# Shaping a nanobody against an integration host factor subunit

The starting design is a nanobody of 115 residues with no well-defined position on its target, putative integration host factor subunit alpha. Every structure and every effect on binding described here is predicted by computation, not measured.

Target sequence: MTKKEFIELYFRKGKFSTKTEAEKAMTSFLETLEEVALLNENILFSGFGKFEVVEKAERLGRNPKTGEEVRIPAKKSMKFKPGKSLDEKLNN

Starting design: QVQLVESGGALVQPGGSLRLSCAASGFTDSIKAMRWYRQAPGKEREWVAGMIASTGYTSYEDSVKGRFTISRDDARNTVYLQMNSLKPEDTAVYYCNVISDSSYWGQGTQVTVSS

Residues are numbered sequentially along each chain, not by an antibody convention. CDR1, CDR2 and CDR3 are the binder's variable loops. Each design is made from the running best and compared with it.

## 1. Position 52

Changing the binder's isoleucine 52 to tyrosine gives a design that scores below the start. This CDR2 side chain becomes larger and aromatic, but neither version docks reliably, so contacts cannot explain the result.

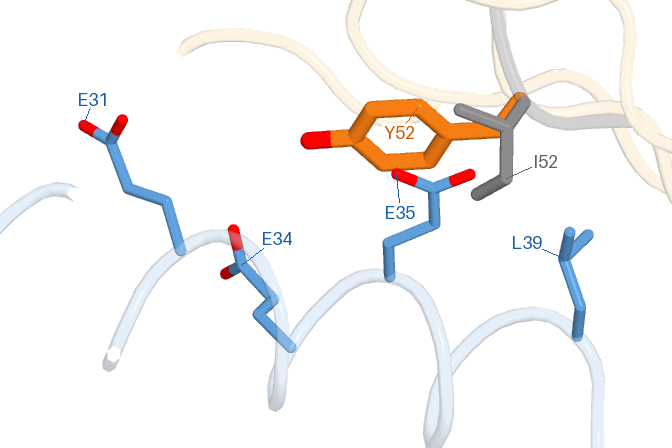
Isoleucine 52 to tyrosine, with the old side chain gray, the new one orange, and target Glu31, Glu34, Glu35 and Leu39 blue. Throughout, dashed lines are the polar contacts of just the one model drawn; only those that persist from model to model count as bonds in the text.

## 2. Position 33

Alanine 33 to serine also scores below the start. The substitution adds a hydroxyl to CDR1, and the binder's placement remains uncertain.

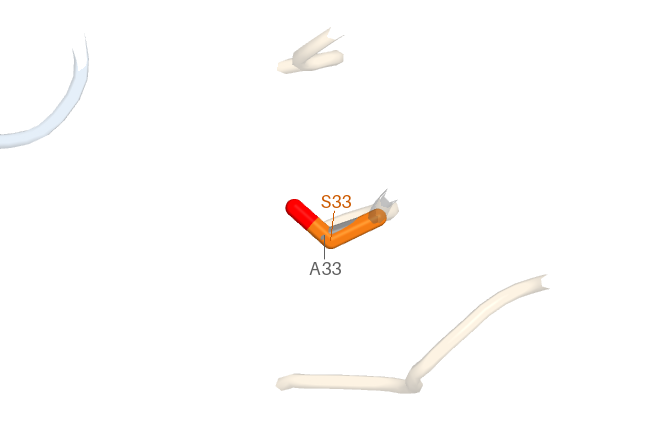
Alanine 33 to serine, with the old binder laid onto the new pose and no target residue near enough to draw.

## 3. Positions 35, 54 and 59

Together, arginine 35 to lysine, serine 54 to leucine and serine 59 to glycine score below the start. No dependable interface emerges to show which of these CDR1 and CDR2 changes is responsible.

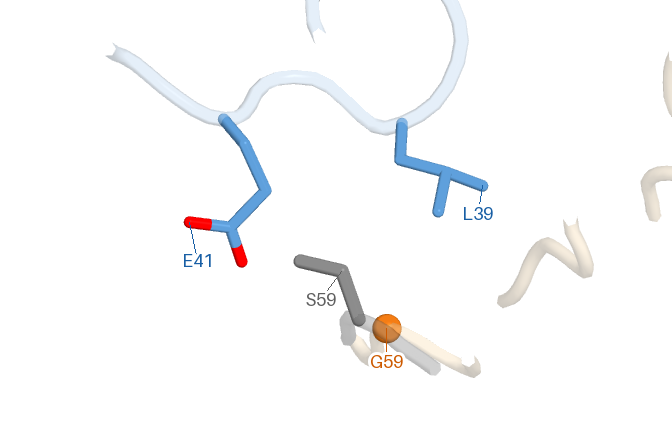
Serine 59 to glycine, with target Leu39 and Glu41.

## 4. Position 32

With lysine 32 to arginine, the design scores far above the start and becomes the running best. The binder now settles against a target helix. Its Arg32, in CDR1, forms salt bridges with target Glu34 and Glu35, packs against Glu31 and Glu35, and hydrogen-bonds to the Glu31 backbone. Lysine is also positive, so the advantage probably lies in arginine's broad guanidinium group, which can engage several oxygens at once.

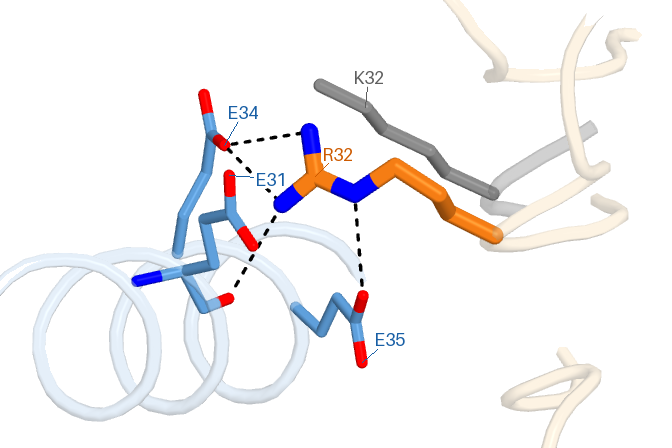
Lysine 32 to arginine, with target Glu31, Glu34 and Glu35.

## 5. Positions 54 and 57

Pairing serine 54 to tyrosine with tyrosine 57 to arginine scores below the running best. Beforehand, binder Ser54 only grazes target Glu35, while Tyr57 rests on target Leu39 and Glu41 and hydrogen-bonds to the latter. With both CDR2 residues replaced, the binder loses its defined placement.

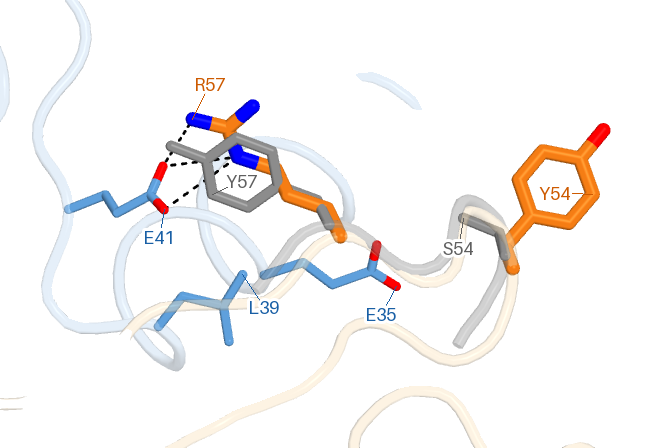
Tyrosine 57 to arginine and serine 54 to tyrosine, with target Glu35, Leu39 and Glu41.

## 6. Positions 33, 58 and 59

Alanine 33 to leucine, threonine 58 to glutamate and serine 59 to asparagine together score above the running best, and all are carried forward. Where binder Ala33 only brushes target Leu39, Leu33 packs against Glu35, Leu38 and Leu39, plausibly covering more nonpolar surface.

In CDR2, Asn59 keeps serine's hydrogen bond to the target's Leu39 backbone and adds one to the Asn40 backbone, but gives up the bond to Glu41. Binder Glu58 scarcely reaches target Leu39, and binder Arg35 and Ile99 stop packing against target Leu38. The gain belongs to the three substitutions as a group.

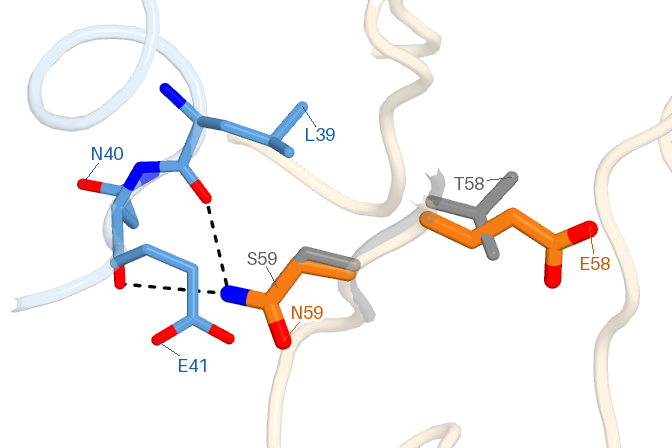
Serine 59 to asparagine and threonine 58 to glutamate, with target Leu39, Asn40 and Glu41.

## 7. Positions 52 and 54

A design combining isoleucine 52 to tyrosine and serine 54 to tyrosine scores far below the running best. Binder Ile52 packs only against target Leu39, whereas Tyr52 also reaches Glu35 and Val36 and hydrogen-bonds to the Glu35 backbone. Binder Tyr54 finds no lasting partner. Meanwhile, binder Arg32 loses its bond to the target's Glu31 backbone, suggesting that the new contacts come at the expense of CDR1's fit.

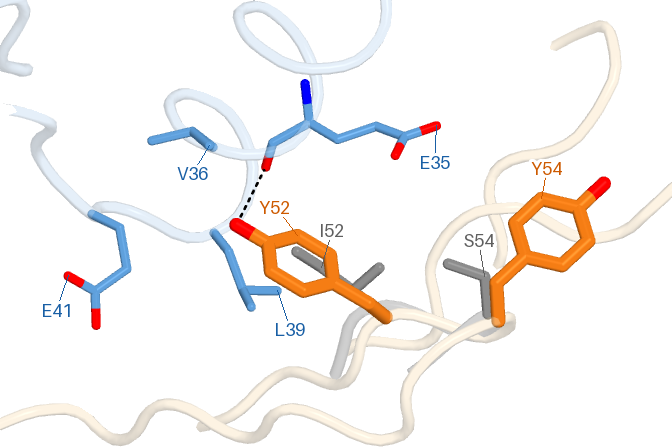
Isoleucine 52 and serine 54 each to tyrosine, with target Glu35, Val36, Leu39 and Glu41.

## 8. Positions 32 and 50

Arginine 32 to tyrosine with glycine 50 to glutamate scores far below the running best, and the docking becomes uncertain. Tyrosine cannot supply the salt bridges to target Glu34 and Glu35, while glutamate puts a charge in CDR2 where glycine lightly touches target Leu39. Either could be costly.

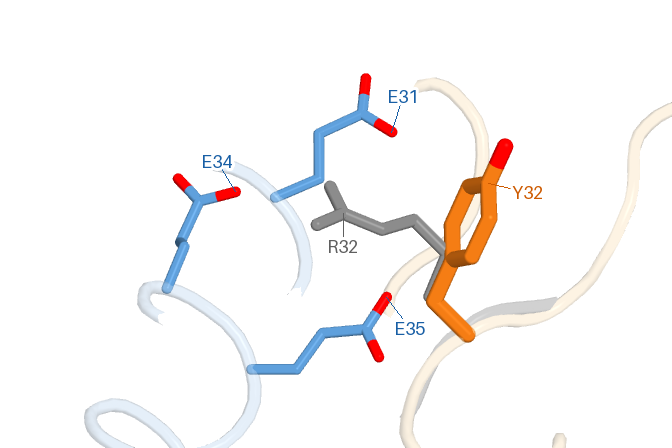
Arginine 32 to tyrosine, laid onto the earlier design's pose, with target Glu31, Glu34 and Glu35.

## 9. Positions 50, 57 and 99

Changing glycine 50 to leucine, tyrosine 57 to phenylalanine and isoleucine 99 to valine leaves the design scoring far below the running best, without a reliable pose. Binder Leu50 may crowd target Leu39, and Phe57 lacks the hydroxyl for bonding to target Glu41. The CDR3 substitution shortens a side chain that only skims target Leu38.

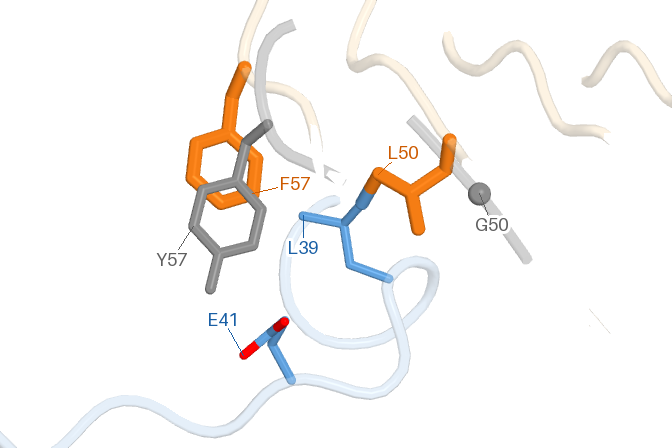
Tyrosine 57 to phenylalanine and glycine 50 to leucine, with target Leu39 and Glu41.

## 10. Positions 33 and 59

Returning leucine 33 to alanine and asparagine 59 to serine scores below the running best. The binder loses leucine's broad packing and the bond to the target's Asn40 backbone. Ser59 regains its bond to target Glu41, and binder Arg35 and Ile99 again meet target Leu38, apparently without compensating. Because binder Glu58 stays, at least one of Leu33 and Asn59 contributes.

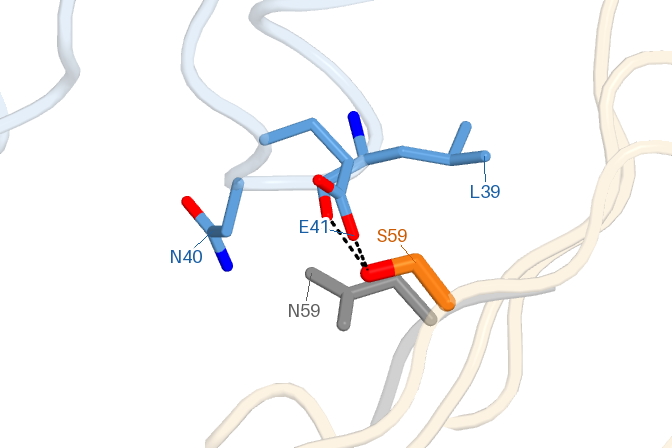
Asparagine 59 to serine, with target Leu39, Asn40 and Glu41.

## 11. Positions 32, 33 and 50

The combination of arginine 32 to lysine, leucine 33 to threonine and glycine 50 to glutamate scores far below the running best. No clear pose survives, as in the earlier designs with Lys32. However, threonine also offers less nonpolar surface to target Leu38 and Leu39, and glutamate adds charge nearby, so the causes cannot be separated.

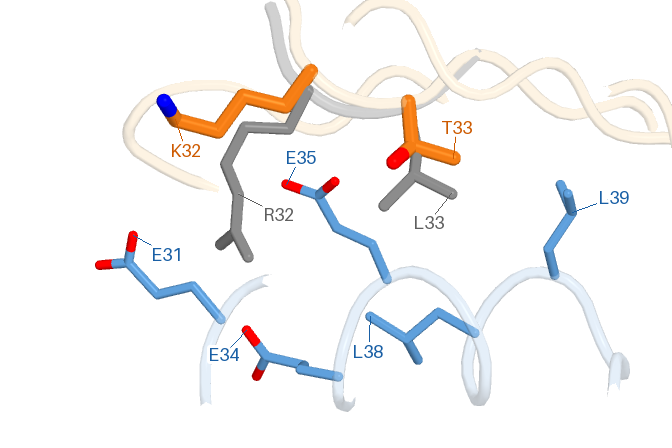
Arginine 32 to lysine and leucine 33 to threonine, laid onto the earlier design's pose, with target Glu31, Glu34, Glu35, Leu38 and Leu39.

## 12. Positions 50 and 59

With glycine 50 to isoleucine and asparagine 59 to histidine, the design scores far below the running best. Its placement is uncertain even though binder Arg32 remains. A branched side chain may not fit beside target Leu39, and histidine may not reproduce asparagine's bonds to the target backbone.

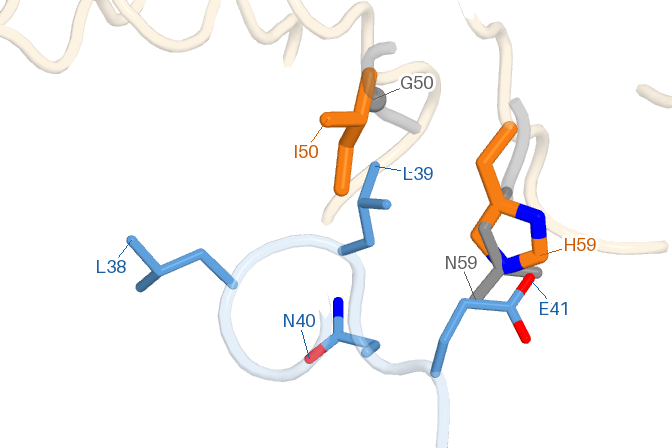
Asparagine 59 to histidine and glycine 50 to isoleucine, with target Leu38, Leu39, Asn40 and Glu41.

## 13. Positions 52 and 57

Isoleucine 52 to tyrosine with tyrosine 57 to arginine scores above the running best, and both are kept. Binder Tyr52 extends the packing from target Leu39 to Glu35, Val36 and Glu41, and hydrogen-bonds to Glu41. Binder Arg57 trades the old ring's contacts for a salt bridge with that same glutamate. Target Leu39 gains packing from binder Arg35 and loses it from Asn59.

Both substitutions appear in earlier designs that score lower, which suggests that they cooperate here. Tyr52 may take over the role of Tyr57, freeing position 57 to supply a complementary charge.

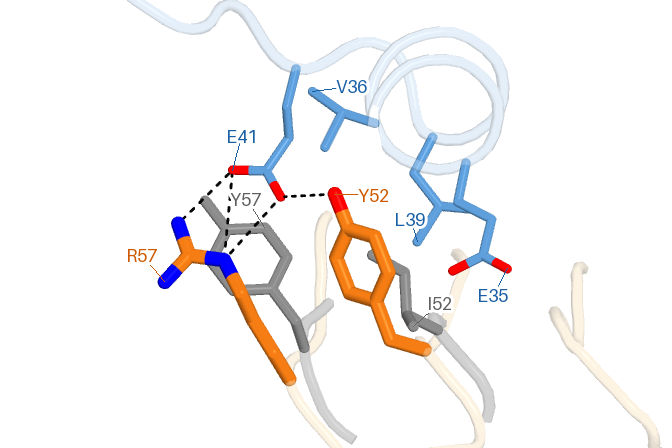
Isoleucine 52 to tyrosine and tyrosine 57 to arginine, with target Glu35, Val36, Leu39 and Glu41.

## 14. Positions 32, 35 and 52

Arginine 32 to glutamine, arginine 35 to lysine and tyrosine 52 to isoleucine together score far below the running best. The binder's neutral Gln32 hydrogen-bonds to target Glu34 and Glu35 but forms no salt bridges. Its Lys35 retains a bond to the target's Leu38 backbone without packing against Leu39, and its Ile52 misses target Val36 and Glu41. Added packing by binder Arg57, Asn59 and Ile99 seems insufficient to offset these losses.

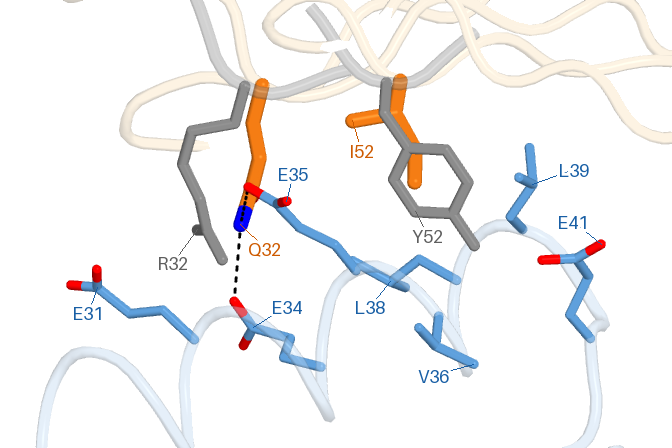
Arginine 32 to glutamine and tyrosine 52 to isoleucine, with target residues including Glu34, Glu35, Val36 and Glu41.

## 15. Position 54

On its own, serine 54 to tyrosine scores about level with the running best and is not adopted. Neither side chain holds a contact with the target, which probably explains why the extra bulk is tolerated here.

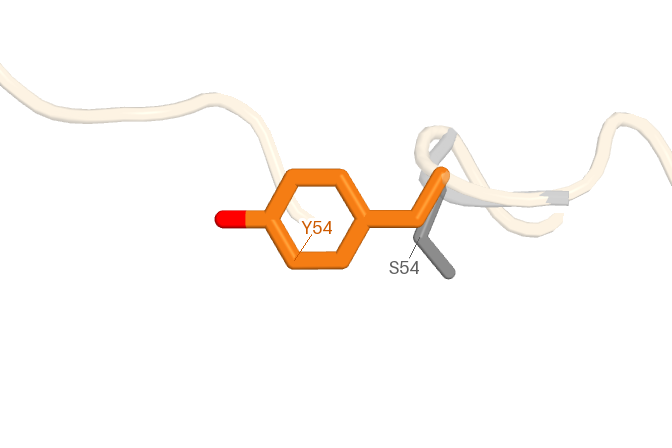
Serine 54 to tyrosine, with no target residue near enough to draw.

## 16. Positions 32 and 50

Changing arginine 32 to valine and glycine 50 to valine yields a design that scores far below the running best and has no settled pose. Binder Val32 has neither the reach nor the charge to pair with the target's glutamates, and Val50 may crowd target Leu39.

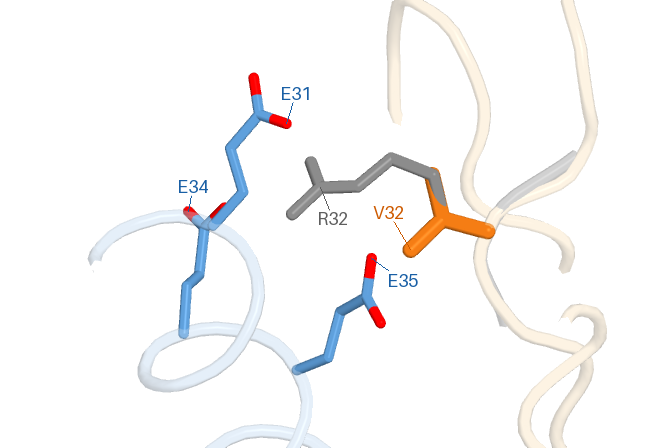
Arginine 32 to valine, laid onto the earlier design's pose, with target Glu31, Glu34 and Glu35.

## 17. Positions 30 and 54

Serine 30 to arginine with serine 54 to tyrosine scores much the same as the running best, which stays in place. Neither position engages the target consistently, before or after. Extra positive charge in CDR1 seems to offer little without a partner.

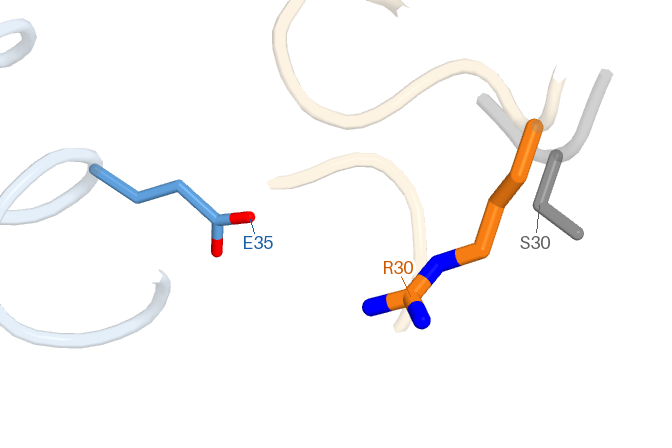
Serine 30 to arginine, with target Glu35.

## 18. Positions 29, 52 and 59

A design carrying aspartate 29 to serine, tyrosine 52 to leucine and asparagine 59 to serine scores below the running best. Binder position 29 has no lasting contact either way. Leu52 keeps only the packing against target Glu35, and binder Arg35 no longer rests on target Leu39. Although binder Ser59 gains packing against Leu39 and a hydrogen bond to target Glu41, the loss of tyrosine's contacts plausibly outweighs them.

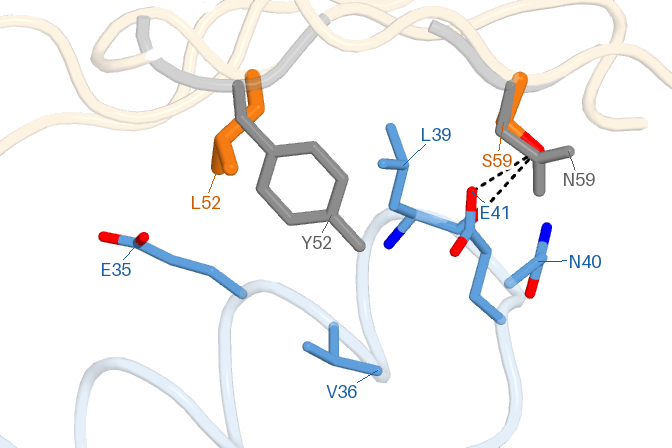
Tyrosine 52 to leucine and asparagine 59 to serine, with target Glu35, Val36, Leu39, Asn40 and Glu41.

## What this target wants from a binder

Design 13 is the overall best. It carries Arg32, Leu33, Tyr52, Arg57, Glu58 and Asn59 and scores far above the start, with moderate confidence in its predicted interface.

Final design: QVQLVESGGALVQPGGSLRLSCAASGFTDSIRLMRWYRQAPGKEREWVAGMYASTGRENYEDSVKGRFTISRDDARNTVYLQMNSLKPEDTAVYYCNVISDSSYWGQGTQVTVSS

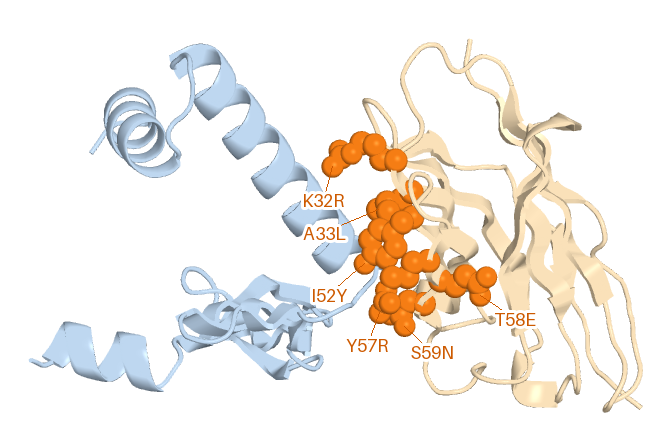
The final complex, with the target pale blue, the binder pale orange and the side chains that differ from the start as orange spheres.

The predictions favor a binder that covers target Leu38 and Leu39 and meets the glutamates on either side with positive charge. The clearest preference is for arginine at binder position 32, facing target Glu34 and Glu35. Nonpolar packing comes from binder Leu33 and the framework's Trp47, while binder Arg35 and Asn59 hydrogen-bond to the target backbone. Tyrosine at 52 and arginine at 57 are favored as a pair, both engaging target Glu41.

The predictions discourage replacing Arg32, even with lysine. They also favor keeping glycine at 50, since every design with a larger residue there scores far below the running best, although none tests that change alone. Added charge at binder position 30 or bulk at 54 brings no predicted gain in binding.